Biochemist: The target is a bacterial exonuclease, possibly just one domain of it: MKMSYFHTLLAEVCTGVAPEVNAKALAWGKQYENDARTLFEFTSGVNVTESPIIYRDESMRTACSPDGLCSDGNGLELKCPFTSRDFMKFRLGGFEAIKSAYMAQVQYSMWATRKDAWYFANYDPRMKREGLHYVVVERDERYMANFDEMVPEFIEKMDEALAEIGFVFGEQWR

The starting binder is a nanobody, numbered sequentially rather than by an antibody scheme: DVQLQESGGGLVQAGGSLRLSCAASGSVSSFELMGWWRQAPGKEREFVARIGRKGYTYLADSVKGRFTISIDSAENTLALQMNRLKPEDTAVYYCFAVLGESYWGQGTQVTVSS

Folding the sequences together gives this model.
């Protein structure tokens, strides 16, 4: 668990305002997400349903927002890399080239949804051709065991910190 | 380039069993995902079952408990064991595989008579 992320989440709860992220990369991904999803359906033959936020349990403390739910039971994670250099790294290296942060995100999504496989797709609209590439990431039980341990500990520490300063998780939504 | 060929289709009575096989031009262990889809006359193609490289399986609700998907490494084939077949299982069954992109076979007809 990264301490800067911990403090960021505390600030969100206390202020009701989500932290600002890299606006250019976020805008790029949002701009092309629908095109990427459409092309993925066309090239893979798999149907994709847009997904709401999915909670792991009724506590609503652990959730993910898949980029889609696929008709073959898999989830979908779409990346529109801001640079074509990053797209080419993935296109040429495949599964082994998935950045560790993205792998952790995909594995967390499988943990949160209890699914055993996920499409990880990259789309780059600047490519003259072959602008979509994807792999299937399977559930890794080492990640699952780590999440089973770390997530409850993170939530407990967050609640302790909030209680110390007189806040309760959930106030950010009021 | 990847080529997939199904076999094992045919005519069978309701309640019977059938085993489909899919041969690949490359090693079946190299694919990230393999599976089966089917298409009945006048209907959309629908998912049946898939298996991942680590052996995780997922089956459509309509076939759970009746169908089993497996990889036979010795024969280099994907298999679909279909038990307790129903007339609504009648369809062309397609093998598919994923390795950077999706690959599809030509299909094999399964007909279940009542």
């Amino acid at each position: 668990m990264k301490m800067s992320y911990f403090h960021t989440l505390l600030a969100e709860v206390c202020t009701g305002v989500a932290p600002e992220v890299n606006a250019k990369a976020l805008a790029w991904g949002k701009q092309y997400e629908n095109d990427a999803r459409t092309l993925f359906e066309f090239t893979s033959g798999v149907n994709v349903t847009e997904s709401p936020i999915i909670y792991r349990d009724e506590s609503m403390r652990t959730a993910c927002s898949p980029d889609g739910l696929c008709s073959d039971g898999n989830g979908l994670e779409l990346k529109c890399p801001f640079t074509s250099r990053d797209f080419m790294k993935f296109r040429l290296g495949g599964f082994e080239a998935i950045k560790s942060a993205y792998m952790a995100q995909v594995q967390y999504s499988m943990w949160a949804t209890r699914k055993d496989a996920w499409y990880f797709a990259n789309y780059d609209p600047r490519m003259k051709r072959e602008g979509l590439h994807y792999v299937v990431v399977e559930r890794d039980e080492r990640y699952m065991a780590n999440f089973d341990e770390m997530v409850p500990e993170f939530i407990e520490k967050m609640d302790e910190a909030l209680a110390e300063i007189g806040f309760v998780f959930g106030e950010q939504w009021r | 380039d990847v080529q997939l060929q199904e076999s094992g289709g045919g005519l069978v009575q309701a309640g019977g069993s059938l085993r489909l096989s899919c041969a690949a031009s490359g090693s079946v262990s190299s694919f990230e995902l393999m599976g089966w889809w089917r298409q009945a006359p006048g209907k959309e193609r629908e998912f049946v079952a898939r298996i991942g490289r680590k052996g995780y399986t997922y089956l459509a609700d309509s076939v759970k408990g009746r169908f089993t998907i497996s990889i036979d490494s010795a024969e280099n084939t994907l298999a679909l064991q279909m038990n307790r077949l129903k007339p609504e299982d009648t369809a062309v069954y397609y093998c598919f595989a994923v390795l950077g992109e999706s690959y599809w076979g030509q299909g094999t007809q399964v007909t279940v008579s009542s």

Structural biologist: Nothing here comes from a measurement; every structure and every effect on binding is predicted.

Biochemist: Describe how the G52S mutant binds compared with the starting design.

Structural biologist: It is predicted to bind more tightly. Gly52, in the binder's CDR2, only grazes the target's Glu138. Serine rests against that glutamate and hydrogen-bonds to it, and a small hydroxyl donor suits a carboxylate. That apparently outweighs the loss of a hydrogen bond from binder Arg45 to the backbone of target Gly45. This mutant becomes the baseline.

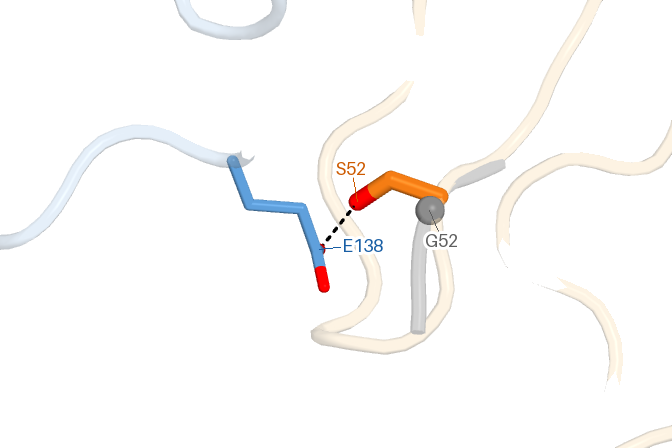
G52S beside target Glu138, with the old side chain in gray, the new one in orange and target residues in blue. These views use one predicted model apiece and draw its polar contacts as dashes; the text counts only contacts that most of the models share.

Biochemist: Quick check on T57V: gain, loss, or wash?

Structural biologist: A predicted wash. This CDR2 position makes only glancing contact with target Asp116, as threonine or valine. Exchanging a hydroxyl for a methyl probably matters little at the fringe of the interface. Thr57 stays.

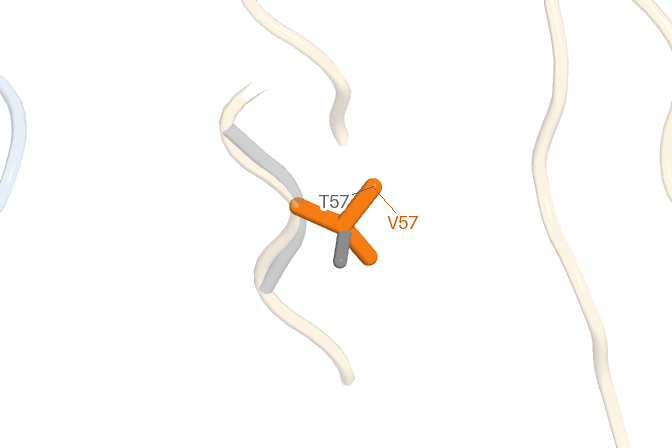
T57V, with no target residue near enough to be drawn.

Biochemist: Does the F96W mutant bind less or more avidly than the baseline?

Structural biologist: More avidly, as modelled. Phe96, in CDR3, hardly reaches target Tyr119, whereas tryptophan lies against target Val46 and Asp72. Binder Leu33 also gains contact with Tyr119. In exchange, binder Val98 leaves target Tyr134 and Val136, and the backbone of binder Arg53 loses its hydrogen bond to target Glu138. The larger ring seems to fill the space well enough to compensate, and F96W is carried forward.

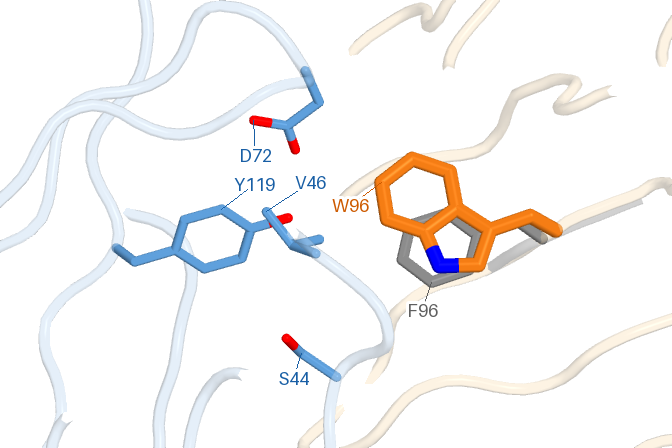
F96W among target Ser44, Val46, Asp72 and Tyr119.

Biochemist: Does the K54M mutant hold on to the target more tightly?

Structural biologist: Seemingly not; its predicted grip loosens greatly. Lys54, in CDR2, lies against target Glu138, hydrogen-bonds to it through its own backbone, and also bonds to the backbone of target Arg139. With methionine, the nanobody docks differently and the new side chain meets target Glu149. Methionine has similar length but no amino group, so lysine's polar tip may help fix the original placement. Lys54 is kept.

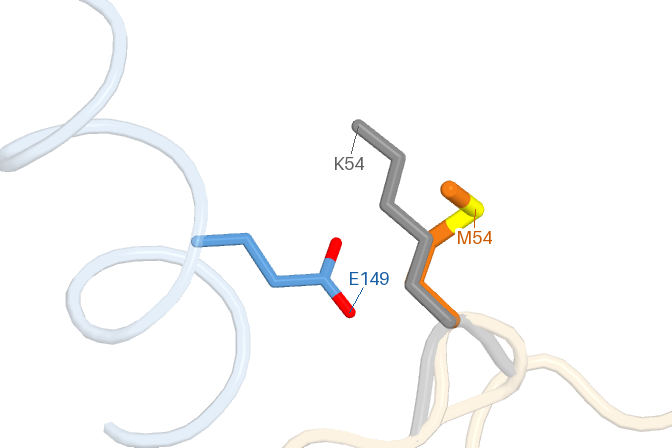
K54M near target Glu149, with the old binder laid onto the new pose.

Biochemist: Estimate whether R50Y improves, impairs, or maintains binding.

Structural biologist: It is expected to impair binding severely. In this baseline, CDR2 Arg50 forms a salt bridge with target Asp116 and hydrogen-bonds to target Asn74 and the Asp72 backbone. A rigid, neutral tyrosine probably cannot serve that acidic patch as a flexible cation does. The mutant cannot be placed reliably, so its contacts are unknown, and it is dropped.

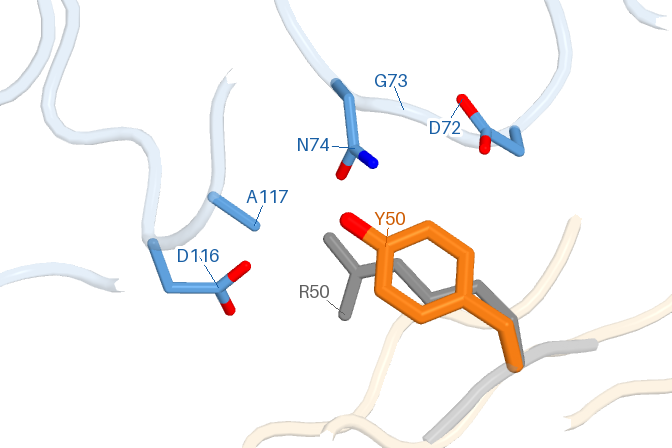
R50Y laid onto the earlier design's pose, with target Asp72, Asn74 and Asp116.

Biochemist: Can you tell me whether R50Q improves or worsens binding?

Structural biologist: It sharply worsens predicted binding, again leaving no trustworthy docking arrangement. Glutamine can donate hydrogen bonds, but it is shorter than arginine and uncharged. Taken with tyrosine, this suggests that polarity alone is insufficient and that arginine's charge, reach or both are needed. Arg50 remains.

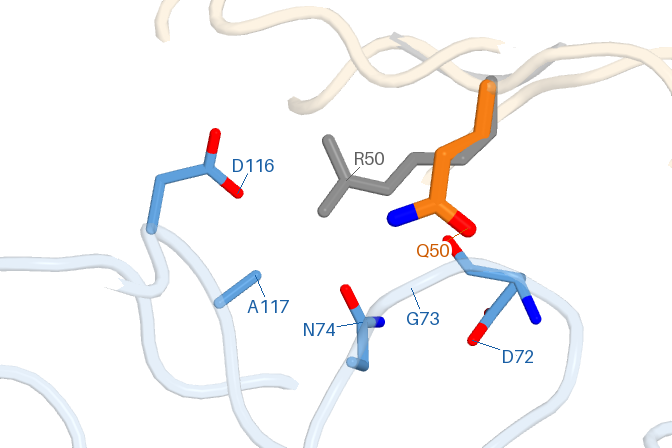
R50Q superimposed on the earlier design's pose, with target Asp72, Asn74 and Asp116.

Biochemist: How does the G55P mutant bind compared with the baseline?

Structural biologist: It is predicted to bind about equally well. Gly55, in CDR2, skims target Glu138, and proline makes no consistent contact. Nearby, the backbone of binder Arg53 regains its bond to Glu138, while binder Tyr56 gains contact with that glutamate and a hydrogen bond to the target's Arg139 backbone. Binder Trp96, however, loses target Val46. These shifts may cancel out, and Gly55 stays.

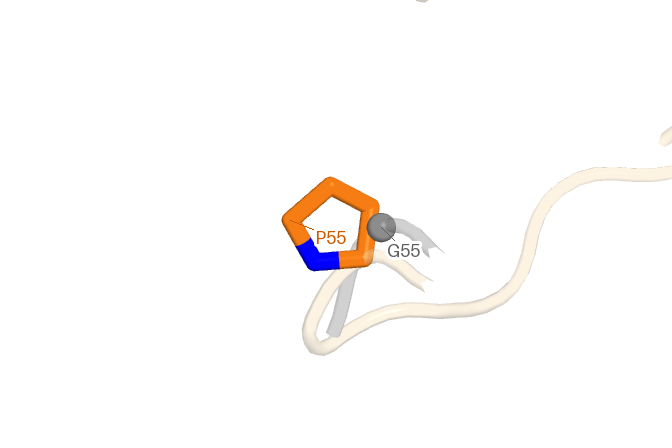
G55P, with no target residue close enough to appear.

Biochemist: And L33N: gain, loss, or wash?

Structural biologist: A large predicted loss. Leu33, in CDR1, nestles against target Tyr119 and Val136. Asparagine keeps Val136 and hydrogen-bonds to target Asp72, but gives up Tyr119. Binder Arg53, Trp96 and Val98 gain contacts too, without rescuing the mutant. An amide is costly to strip of water, and it probably makes a poor substitute for leucine on this hydrophobic surface. The baseline stands.

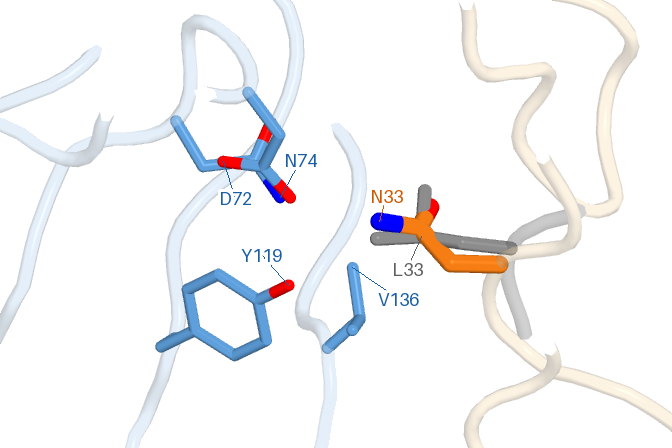
L33N with target Asp72, Asn74, Tyr119 and Val136.

Biochemist: Is the S102G mutant a less or more avid binder than the baseline?

Structural biologist: More avid, by prediction. Ser102, in CDR3, touches target Ser44 and hydrogen-bonds to its backbone and to target Tyr134. Glycine trades all that for a backbone-to-backbone hydrogen bond with target Thr43. Binder Trp96 now bonds to the target's Ser44 backbone, and binder Tyr56 to its Arg139 backbone. Glycine's small size and flexibility may let the loop settle more comfortably. S102G joins G52S and F96W in the baseline.

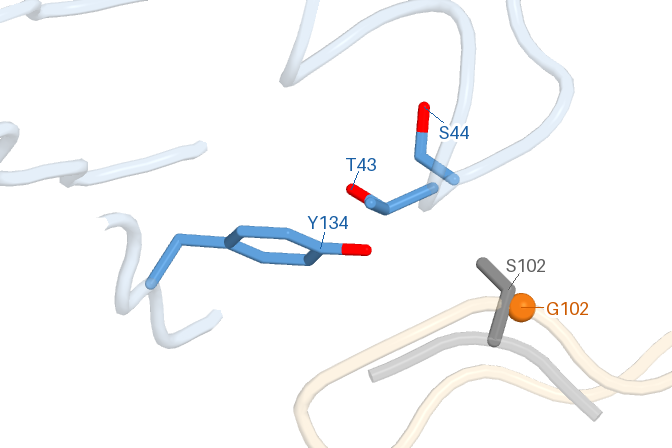
S102G with target Thr43, Ser44 and Tyr134.

Biochemist: Does Y56E give a tighter hold on the target?

Structural biologist: Apparently not; the modelled hold is much weaker. Tyr56, in CDR2, lies against target Asp116 and Arg139, with hydrogen bonds to the Arg139 backbone and to target Glu141. Glutamate retains only the contact with Asp116, bringing negative charges together. Repulsion and the missing ring probably both hurt, despite new hydrogen bonds from binder Arg50 and Gly102. The mutation is discarded.

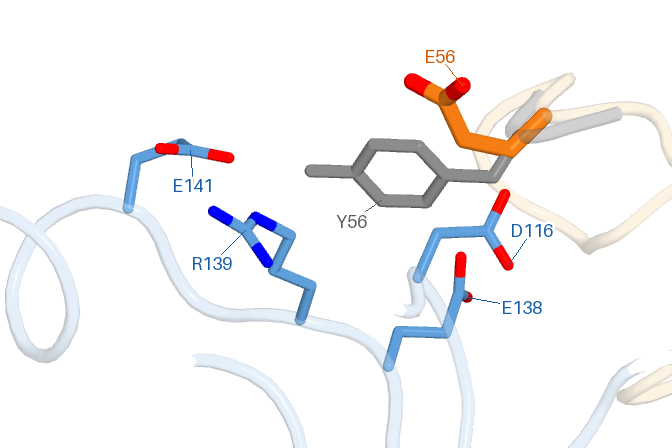
Y56E with target Asp116, Glu138, Arg139 and Glu141.

Biochemist: What is your estimate for L33A: is binding improved, impaired, or maintained?

Structural biologist: Heavily impaired, according to the prediction. No dependable placement emerges for this mutant. Alanine is nonpolar but probably too short to span target Tyr119 and Val136 as leucine does. Alongside L33N, this suggests that the position needs both bulk and hydrophobicity. Leu33 stays.

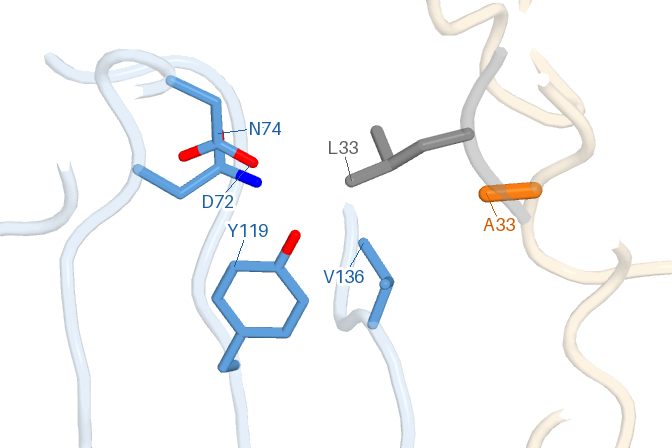
L33A laid onto the earlier design's pose, with target Asp72, Asn74, Tyr119 and Val136.

Biochemist: Does R53Y improve or worsen binding?

Structural biologist: It greatly worsens computed binding. Arg53, in CDR2, only brushes target Glu138, while tyrosine leans on it and bonds to it through the binder's backbone. However, binder Lys54 and Tyr56 both lose their hydrogen bonds to the target's Arg139 backbone. The ring may gain its contact at its neighbours' expense, and it removes a positive charge near an acidic surface. It is not carried forward.

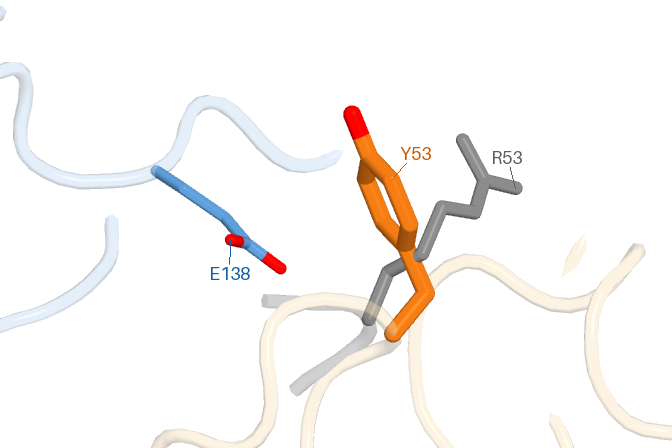
R53Y beside target Glu138.

Biochemist: Describe how the reversion S52G binds relative to the baseline.

Structural biologist: It is predicted to bind more weakly. Glycine gives up serine's hydrogen bond and close contact with target Glu138, and binder Tyr56 loses its bond to the target's Arg139 backbone. Hydrogen bonds gained by binder Arg50 and Arg53 apparently do not compensate. Serine still helps with both CDR3 mutations present, so it stays.

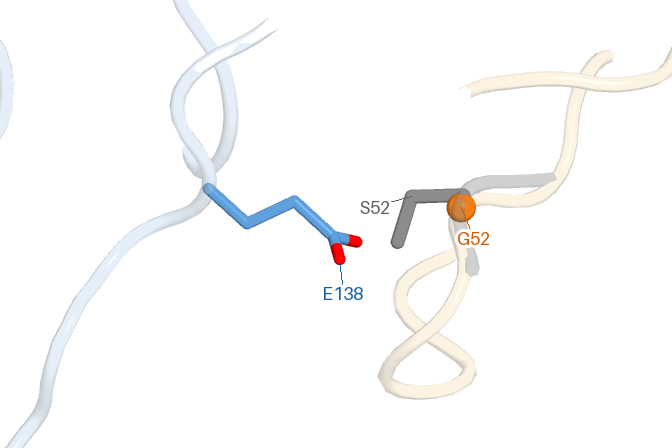
S52G beside target Glu138.

Biochemist: Gain, loss, or wash for Y56L?

Structural biologist: A steep loss in predicted binding. Leucine still touches target Asp116 but loses target Arg139 and Glu141, and binder Lys54 no longer bonds to the Arg139 backbone. Since leucine is neutral, repulsion cannot explain both Tyr56 mutants. More likely, the site needs the broad ring with its hydroxyl tip. Tyr56 is retained.

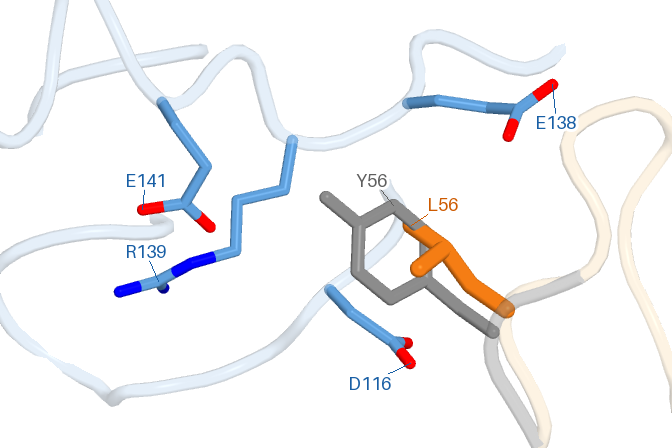
Y56L with target Asp116, Glu138, Arg139 and Glu141.

Biochemist: Would the E101R mutant bind less or more avidly?

Structural biologist: About as avidly, in the prediction. Glu101, in CDR3, rests on target Thr43, while arginine only grazes Thr43 and target Tyr134. Neither forms a salt bridge, which may be why reversing the charge does so little. The baseline keeps Glu101.

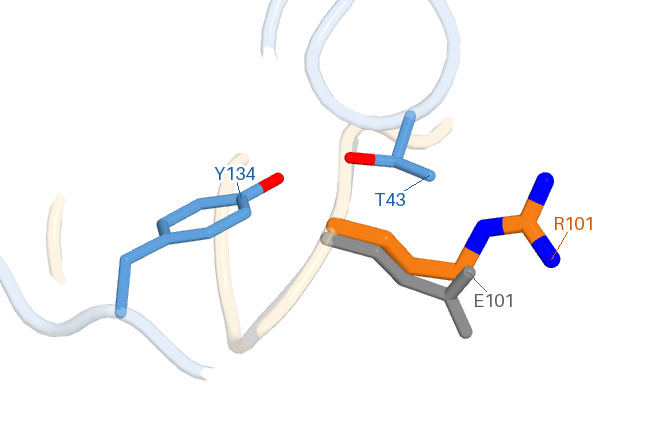
E101R with target Thr43 and Tyr134.

Biochemist: Does the R53M mutant grip the target more tightly?

Structural biologist: Seemingly not; its predicted grip loosens, though less than with R53Y. Methionine, like arginine, scarcely meets target Glu138, so direct contacts do not explain the result. Binder Arg50 gains a bond to the target's Asp72 backbone, while binder Tyr56 loses its bond to the target's Arg139 backbone. Both Arg53 mutants lose that bond and a positive charge, and either could matter. Arg53 stays.

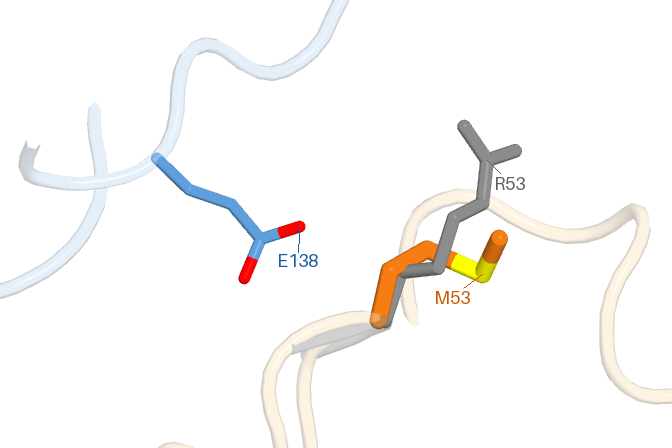
R53M beside target Glu138.

Biochemist: Which design comes out best overall?

Structural biologist: G52S/F96W/S102G, which has a confidently modelled interface and is predicted to bind far better than the starting nanobody: DVQLQESGGGLVQAGGSLRLSCAASGSVSSFELMGWWRQAPGKEREFVARISRKGYTYLADSVKGRFTISIDSAENTLALQMNRLKPEDTAVYYCWAVLGEGYWGQGTQVTVSS

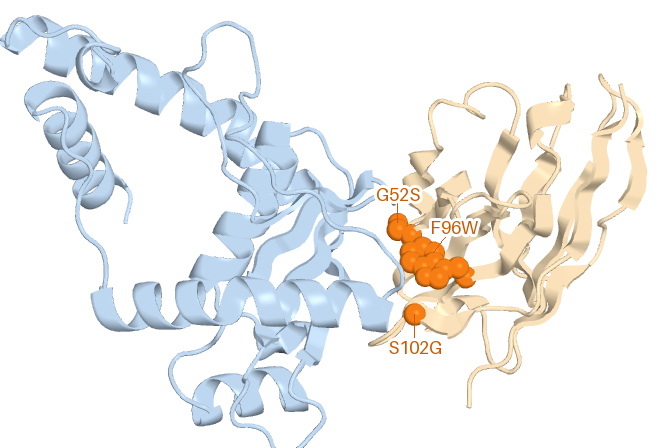
The whole final complex, with the target in pale blue, the binder in pale orange and the side chains changed by G52S/F96W/S102G as orange spheres.

Biochemist: What does this target want from a binder?

Structural biologist: The predictions favor positive charge and hydrogen-bond donors in CDR2, facing the target's acidic surface. That means Arg50 by target Asn74, although its salt bridge to Asp116 is absent from the final model, and Ser52 and Lys54 at target Glu138. Tyr56 spans target Asp116, Arg139 and Glu141, and Arg53 is preferred despite making little contact.

They also favor nonpolar bulk, with binder Leu33 on target Tyr119 and Val136 and binder Trp96 on target Val46, plus glycine at binder position 102 for backbone pairing with target Thr43. Binder Glu32, Trp37, Phe47, Tyr58 and Trp104 contribute contacts as well, but no mutant tests them.

Binder positions 55, 57 and 101 tolerate the mutations tried, without benefit. The predictions argue against shrinking Leu33 or making it polar, swapping Tyr56 for an acidic or aliphatic residue, and neutralizing Arg50, Arg53 or Lys54, even when the replacement brings a new contact of its own.